A nanobody against a Hydrogenovibrio phage tail assembly protein

The surface that this nanobody covered on the Hydrogenovibrio phage tail assembly protein had two parts. One was a short strand with its flanking loops, which offered backbone groups for hydrogen bonding. The other was a helical stretch carrying both charged and hydrophobic side chains. All structures and binding outcomes described here were predicted by computation, and none was measured.

Target sequence: MDGATELKELKYRRPLANDLIAMDEHEGHMNRTKVMICQLTDLPPDVIGSMDGKDFLDFGEILQGFLA

Starting nanobody sequence: QVQLQESGGGLVQAGGSLRLSCAASGRGVEFLLRGWYRQAPGKERELVATILLSGSTIYADSVRGRFTIARDNAKNTVYLQMNSLNPEDTAVYYCNALVGNRAERLVTLYWGQGTQVTVSS

Co-folded model of the target and the binder:
């Protein structure tokens, strides 16, 4: 095992204002991205934190676009 | 329905060139085209070339300087220009993408069906 978690899909719930507020409590794009994914998917922070770095960024990019 | 369609593969002599295309299509979805991977018989699938969110490109060492990846977001298409091919490049080449479906609130990693590249000596 290469140590990275491989997620093939993320199912997320409807974003709420509290999800955005939770993101704003963190500094840094990466920290806010992790909070966003955790809040929206209910996956544990350890699971998200162990994702392949490119996967994390790419999944995060798609989800960020959906917050608009 | 979502489709990733690779094309441009085939048989080519060593030293030759091929240009692969991967076109993404689907109603009501967003695409993030990621890049190209390949799998030779008896080997694990490996990265060939990918594009970062910044626009920077990453290549496997074995193809650096010979292959060029490009993406056309307006056409939902990613390309791989392969020059100076050698027999060790023989493999099935796959593109992949993330597909975001806002209506189903789902983001999924999709792989194409693959296109065969065969390089004869």
């Amino acid at each position: 095992m290469d140590g990275a978690t491989e997620l093939k899909e993320l199912k997320y719930r409807r974003p709420l204002a509290n999800d955005l507020i939770a993101m704003d409590e963190h500094e840094g794009h990466m920290n806010r991205t992790k909070v966003m994914i955790c809040q929206l998917t209910d996956l544990p922070p350890d699971v998200i934190g162990s994702m392949d770095g490119k996967d994390f960024l790419d999944f995060g990019e798609i989800l960020q676009g959906f917050l608009a | 329905q979502v489709q990733l369609q690779e094309s441009g593969g085939g048989l080519v002599q060593a030293g030759g060139s091929l240009r692969l295309s991967c076109a993404a299509s689907g109603r009501g979805v967003e695409f993030l085209l990621r890049g190209w991977y390949r799998q030779a018989p008896g080997k694990e699938r490996e990265l060939v070339a990918t594009i970062l969110l910044s626009g920077s490109t990453i290549y496997a060492d074995s193809v650096r300087g010979r292959f060029t990846i490009a993406r056309d977001n307006a056409k939902n298409t990613v390309y791989l220009q392969m020059n100076s091919l050698n027999p060790e490049d023989t493999a099935v080449y796959y593109c992949n993408a993330l597909v975001g479906n806002r209506a189903e609130r789902l983001v999924t990693l999709y792989w194409g069906q693959g296109t065969q590249v065969t390089v004869s000596s």

Residues are numbered sequentially along each chain, not by an antibody scheme. In the starting model, the binder's CDR3 ran alongside target residues Lys8 to Arg14 and also reached the helical stretch, Lys54 to Phe66, where CDR1 and CDR2 made their contacts. Each round tested one substitution against the working design, the highest-ranked sequence up to that point.

Round 1 tested R102S in CDR3, where Arg102 lay against target Phe66 and hydrogen-bonded to its backbone. The variant ranked far lower and could not be placed on the target with confidence. Serine was probably too short to supply either the packing or the hydrogen bond.

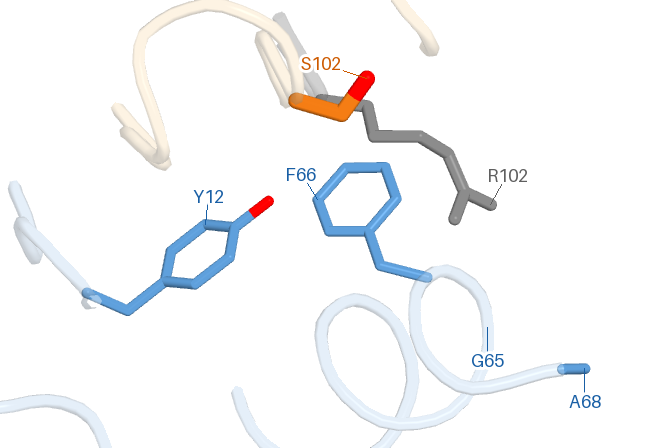
R102S near target Tyr12, Gly65, Phe66 and Ala68, with the old side chain in gray, the new one in orange and target residues in blue. These views use one predicted model apiece and draw its polar contacts as dashes; the text follows the consensus of the predictions, so the two can differ.

In round 2, G100A added a methyl group to a CDR3 glycine that only grazed target Ile62 and Phe66. The result was a much poorer predicted binder, with no reliable pose. The loop may have needed a backbone conformation that glycine adopts easily, or had little room for a side chain.

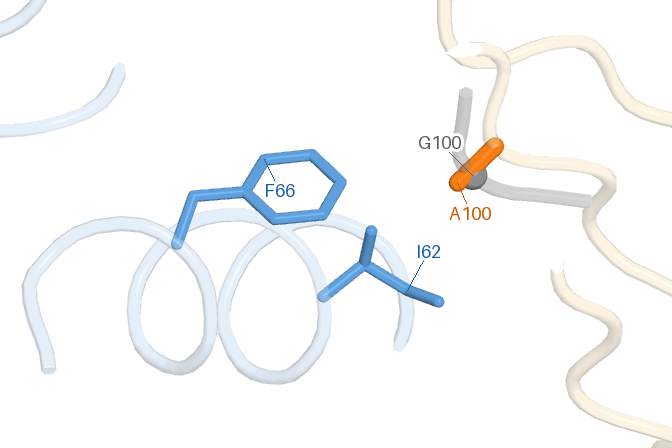
G100A beside target Ile62 and Phe66.

Round 3 returned to binder Arg102 and its contacts with target Phe66, this time with R102Y. This design ranked far below the working design and gave no trustworthy complex. Bulk alone was apparently insufficient, since a rigid tyrosine ring cannot readily copy arginine's flexible reach to a backbone carbonyl.

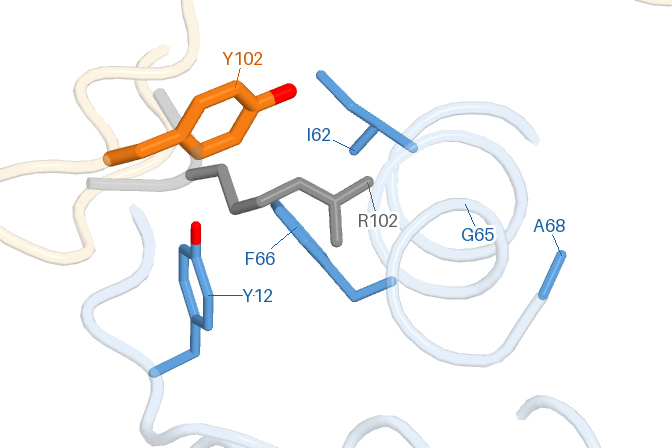
R102Y among target Tyr12, Ile62, Gly65, Phe66 and Ala68.

Round 4 moved to CDR2 with L53F, replacing a leucine that rested on target Leu57 and Glu61. The variant ranked lower. Phenylalanine kept the contact with Glu61 but lost that with Leu57, suggesting that a flat ring fitted this patch of helix less well than a branched chain.

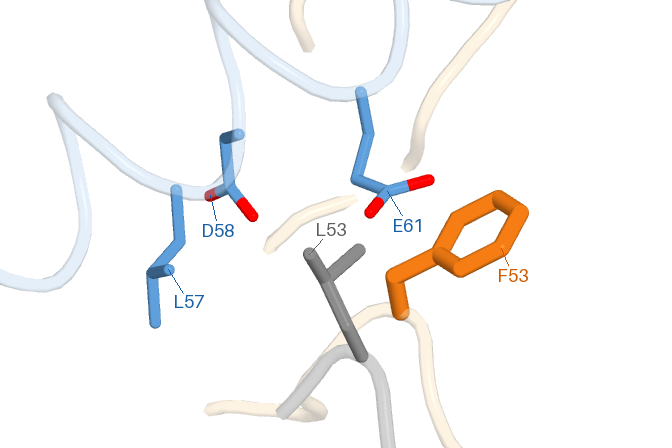
L53F beside target Leu57, Asp58 and Glu61.

The substitution in round 5 was L109E. In CDR3, Leu109 packed against target Lys8, and their backbones shared a hydrogen bond. The variant was a better predicted binder and became the working design. Glu109 preserved both interactions and added a salt bridge to Lys8. The likely advantage was that glutamate's methylene groups could still lie along the lysine while its carboxylate paired with the positive charge.

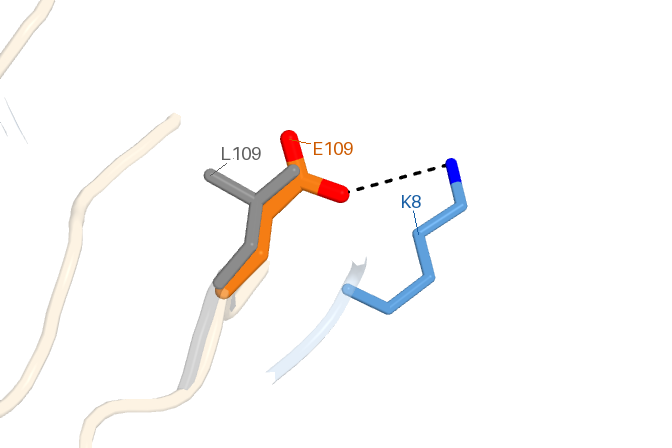
L109E next to target Lys8.

Round 6 introduced R105K. Binder Arg105 made a main-chain hydrogen bond with target Tyr12 and packed against Tyr12, Arg13 and Arg14, close to the like charge of Arg14. With lysine, the design ranked far lower. The backbone bond and packing persisted and the close approach of like charges disappeared, but binder Glu109 lost its salt bridge to target Lys8. Arginine may have helped to position CDR3 along the strand, although the local contacts did not explain so large a drop.

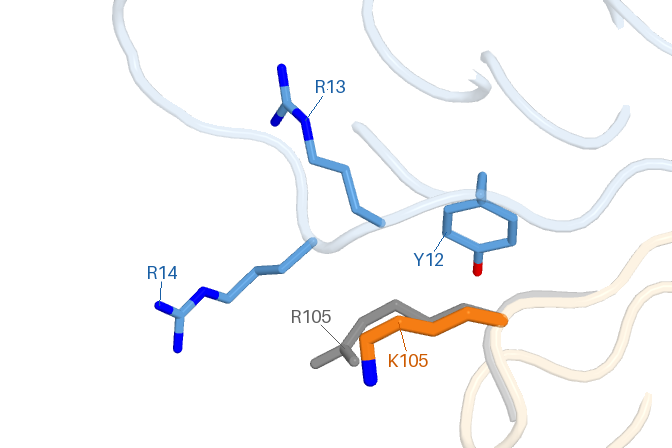
R105K alongside target Tyr12, Arg13 and Arg14.

In round 7, N101T changed a CDR3 asparagine that made only glancing contact with target Tyr12 and Phe66. A much poorer predicted binder resulted. Threonine touched the same residues just as lightly, while binder Val107 gained packing against target Tyr12 and binder Thr108 a hydrogen bond to the backbone of target Lys8. These gains did not account for the outcome, whose cause may have lain in the shape of the loop itself.

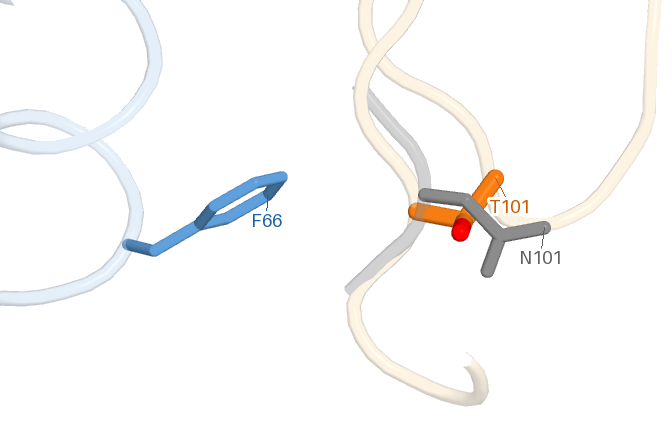
N101T near target Phe66.

Round 8 examined L106Y, at a CDR3 leucine lying against Glu9 and Lys11 of the target strand. The variant ranked much lower. Tyrosine retained only the Lys11 contact, and the backbone hydrogen bond from binder Glu104 to target Lys11 was lost. The larger ring probably disturbed the alignment of loop and strand.

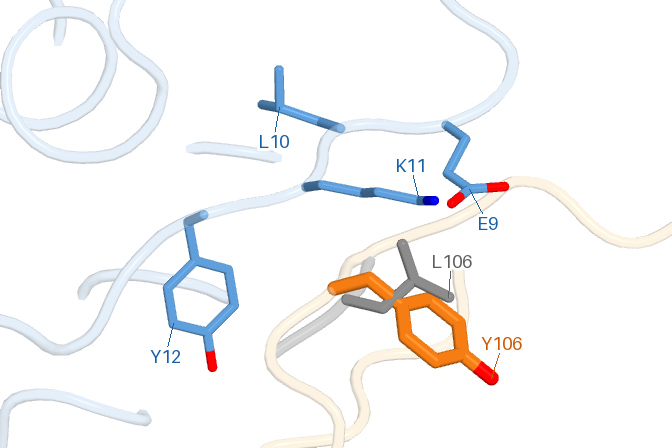
L106Y beside target Glu9, Leu10, Lys11 and Tyr12.

In round 9, L98V shortened a CDR3 side chain that sat against target Asp58, Phe59 and Ile62. This was a far poorer predicted binder, for which no dependable pose emerged. Valine is hydrophobic too, but it branches nearer the backbone and presumably could not reach across the same patch of helix.

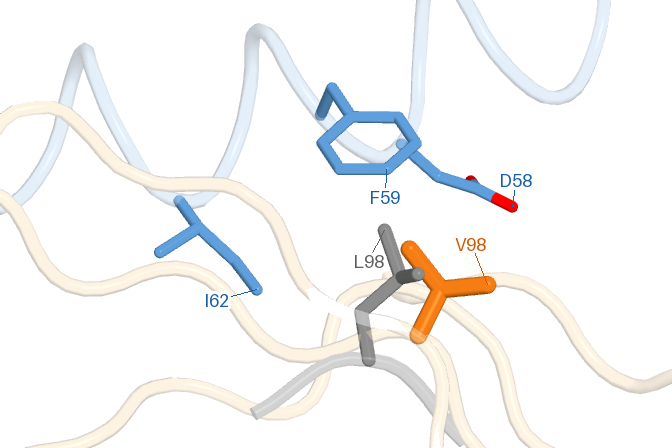
L98V laid onto the earlier design's pose, with target Asp58, Phe59 and Ile62.

Round 10 tested L52S in CDR2, where Leu52 packed against target Lys54 in the working design. The substitution ranked lower. Serine made no consistent contact with the target, and both its neighbours were affected: Ile51 lost its backbone hydrogen bond to target Lys54, and Leu53 its packing against target Leu57. The leucine therefore seemed to help seat this whole segment of CDR2.

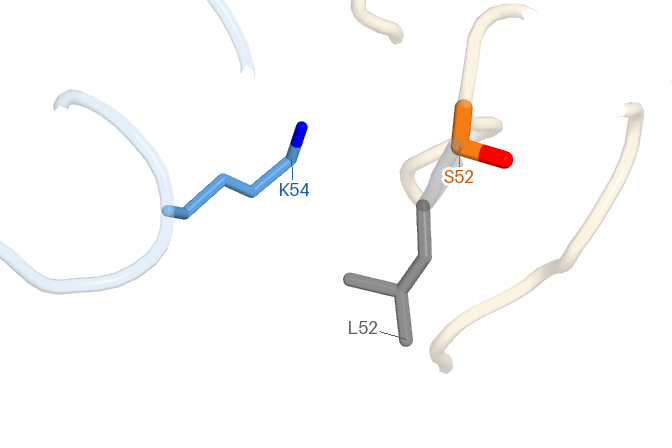
L52S next to target Lys54.

Round 11 brought V107I. Binder Val107 joined the two parts of the site, pairing its backbone with target Leu10 while its side chain met Phe59, Ile62 and Leu63 of the helix. The variant ranked higher, and V107I joined L109E in the working design. Isoleucine kept all of these contacts, and binder Arg102 gained a hydrogen bond to the backbone of target Gly65. The extra carbon probably filled the hydrophobic space more completely, while preserving the beta-branching that suits an extended strand.

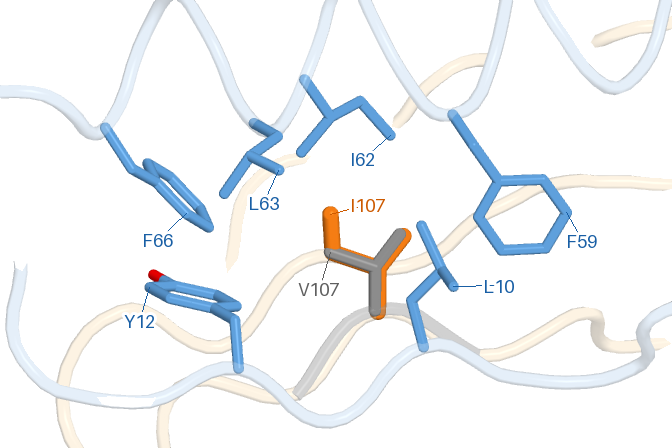
V107I among target Leu10, Tyr12, Phe59, Ile62, Leu63 and Phe66.

In round 12, N101V replaced binder Asn101, which now brushed only target Phe66. The design ranked far lower. Valine likewise scarcely met the target. Elsewhere, binder Ile107 gained packing with target Tyr12 and binder Thr108 a hydrogen bond to the backbone of target Lys8, but binder Arg102 lost its bond to target Gly65 and binder Glu109 its packing against Lys8. Threonine and valine are both beta-branched, so both may have distorted a turn that asparagine accommodated.

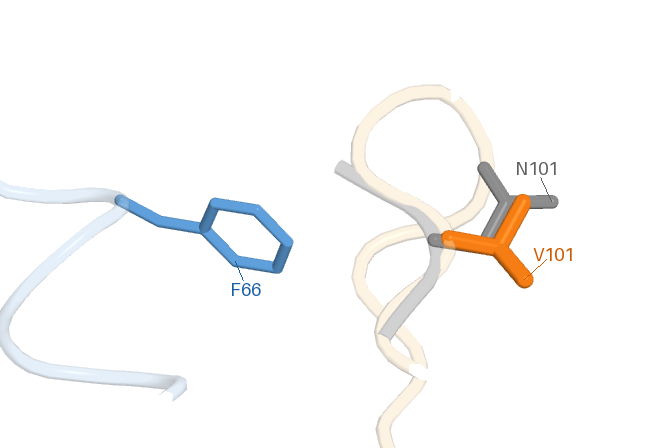
N101V near target Phe66.

Round 13 placed a long, flexible side chain at binder Gly100, still at the fringe of target Ile62 and Phe66, through G100M. The outcome was a much poorer predicted binder. Methionine did pack against Ile62, and binder Ile107 reached target Tyr12. However, binder Glu30 parted from target Phe66, binder Leu53 parted from target Leu57, and binder Ile51 lost its hydrogen bond to target Lys54. Taken with the alanine result, this suggested that a side chain here upset the fit of the surrounding loops, even when it found a contact of its own.

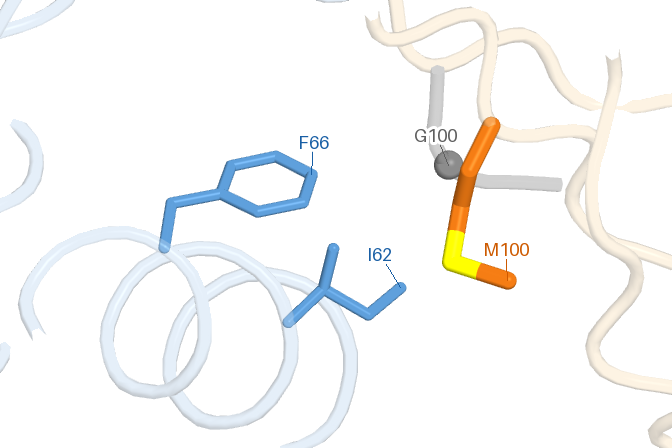
G100M beside target Ile62 and Phe66.

Round 14 tested I107T, at the binder residue that paired with the backbone of target Leu10 and packed against Phe59, Ile62 and Leu63. It ranked far below the working design, and its placement on the target was uncertain. Threonine has nearly the shape of the original valine, so the likely penalty came from putting a hydroxyl group among hydrophobic side chains.

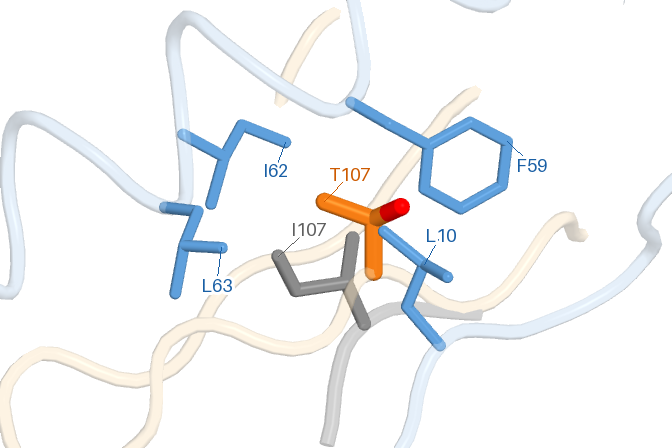
I107T laid onto the earlier design's pose, with target Leu10, Phe59, Ile62 and Leu63.

In round 15, I51Q altered a CDR2 residue that hydrogen-bonded to target Lys54 through its backbone. The ranking was essentially unchanged, and the substitution was not carried forward. Glutamine kept that bond, although binder Arg102 lost its bond to target Gly65. An interaction made by the main chain can survive a change of side chain, which probably explained the tolerance.

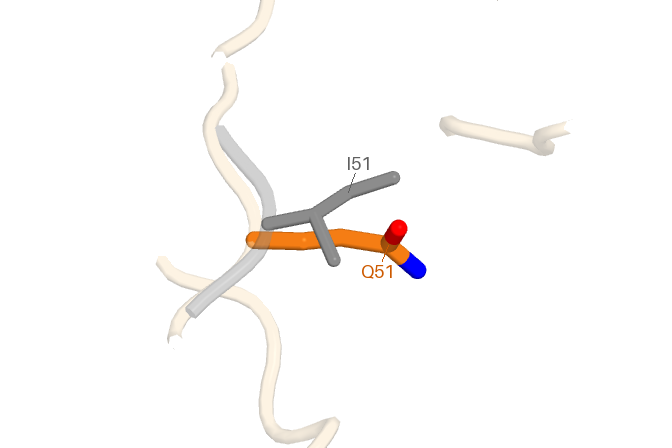
I51Q, with no target residue close enough to be drawn.

Round 16 turned to CDR1 with R34W. Binder Arg34 formed salt bridges with target Asp55 and Asp58, while lying near the like charge of target Lys54. The tryptophan variant ranked far lower. The new side chain found no lasting contact, and the nanobody adopted a different pose. Pairing with the aspartates had apparently helped to orient the binder and outweighed any repulsion from the lysine.

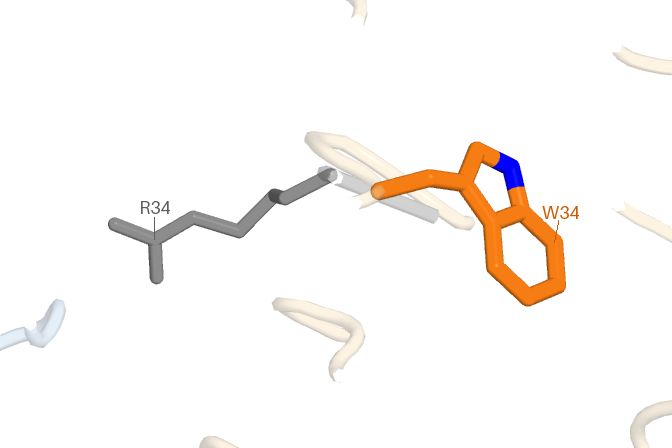
R34W with the old binder laid onto the new pose and no target residue close enough to be drawn.

In round 17, L98M put an unbranched chain in place of the binder leucine that contacted target Asp58, Phe59 and Ile62. The variant was a poorer predicted binder. Methionine held on to Phe59 and Ile62 but exchanged Asp58 for Asp55. Binder Ile107 also gained contact with target Tyr12, while binder Leu52 lost contact with target Lys54. The drop was smaller than that for valine, consistent with methionine supplying the reach of leucine but not its shape.

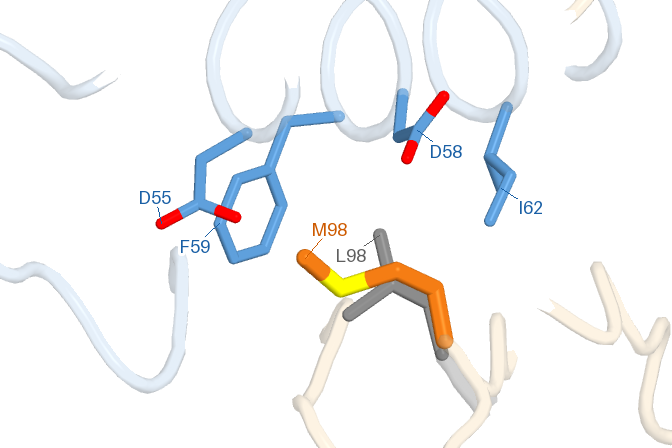
L98M beside target Asp55, Asp58, Phe59 and Ile62.

Round 18 tested I107Y, introducing an aromatic ring where binder Ile107 bonded to the backbone of target Leu10 and nestled against Phe59, Ile62 and Leu63. The design ranked far lower, and no convincing complex was obtained. Tyrosine was probably too large, and perhaps too polar at its tip, for a space that suited valine and isoleucine.

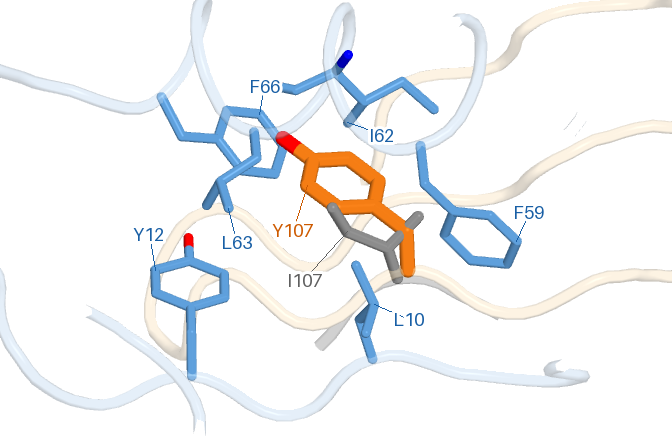
I107Y laid onto the earlier design's pose, with target Leu10, Tyr12, Phe59, Ile62, Leu63 and Phe66.

The best design overall carried V107I/L109E. It ranked far higher than the starting nanobody, and its interface was predicted with moderate confidence.

Final nanobody sequence: QVQLQESGGGLVQAGGSLRLSCAASGRGVEFLLRGWYRQAPGKERELVATILLSGSTIYADSVRGRFTIARDNAKNTVYLQMNSLNPEDTAVYYCNALVGNRAERLITEYWGQGTQVTVSS

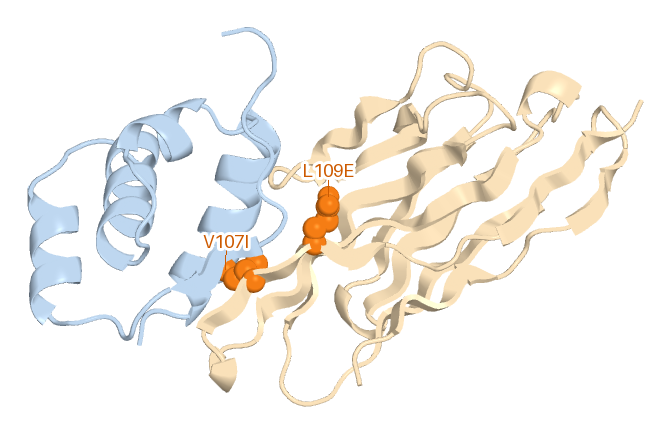
The whole final complex, with the target in pale blue, the binder in pale orange and the side chains changed by V107I/L109E as orange spheres.

Against this target, the predictions favored a CDR3 whose backbone at positions 105, 107 and 109 paired with target Tyr12, Leu10 and Lys8. Along that segment they preferred arginine to lysine at 105, leucine to tyrosine at 106, and a glutamate at 109 to meet the charge of target Lys8. The hydrophobic face of the target helix was best matched by medium-sized, branched aliphatic side chains, isoleucine at binder position 107 and leucine at 98. Around this core, the models favored binder Arg34 against target Asp55 and Asp58, binder Arg102 reaching the backbone of target Gly65 and Phe66, and leucines at binder positions 52 and 53 against the helix.

The predictions argued against polar or aromatic residues at binder position 107, a shorter or unbranched chain at 98, and the replacement of the interface arginines. They also favored keeping binder Gly100 and Asn101, which hardly touched the target but may have shaped the loop. Of the positions tested, only 51, which engaged the target through its backbone alone, appeared indifferent to its change of side chain.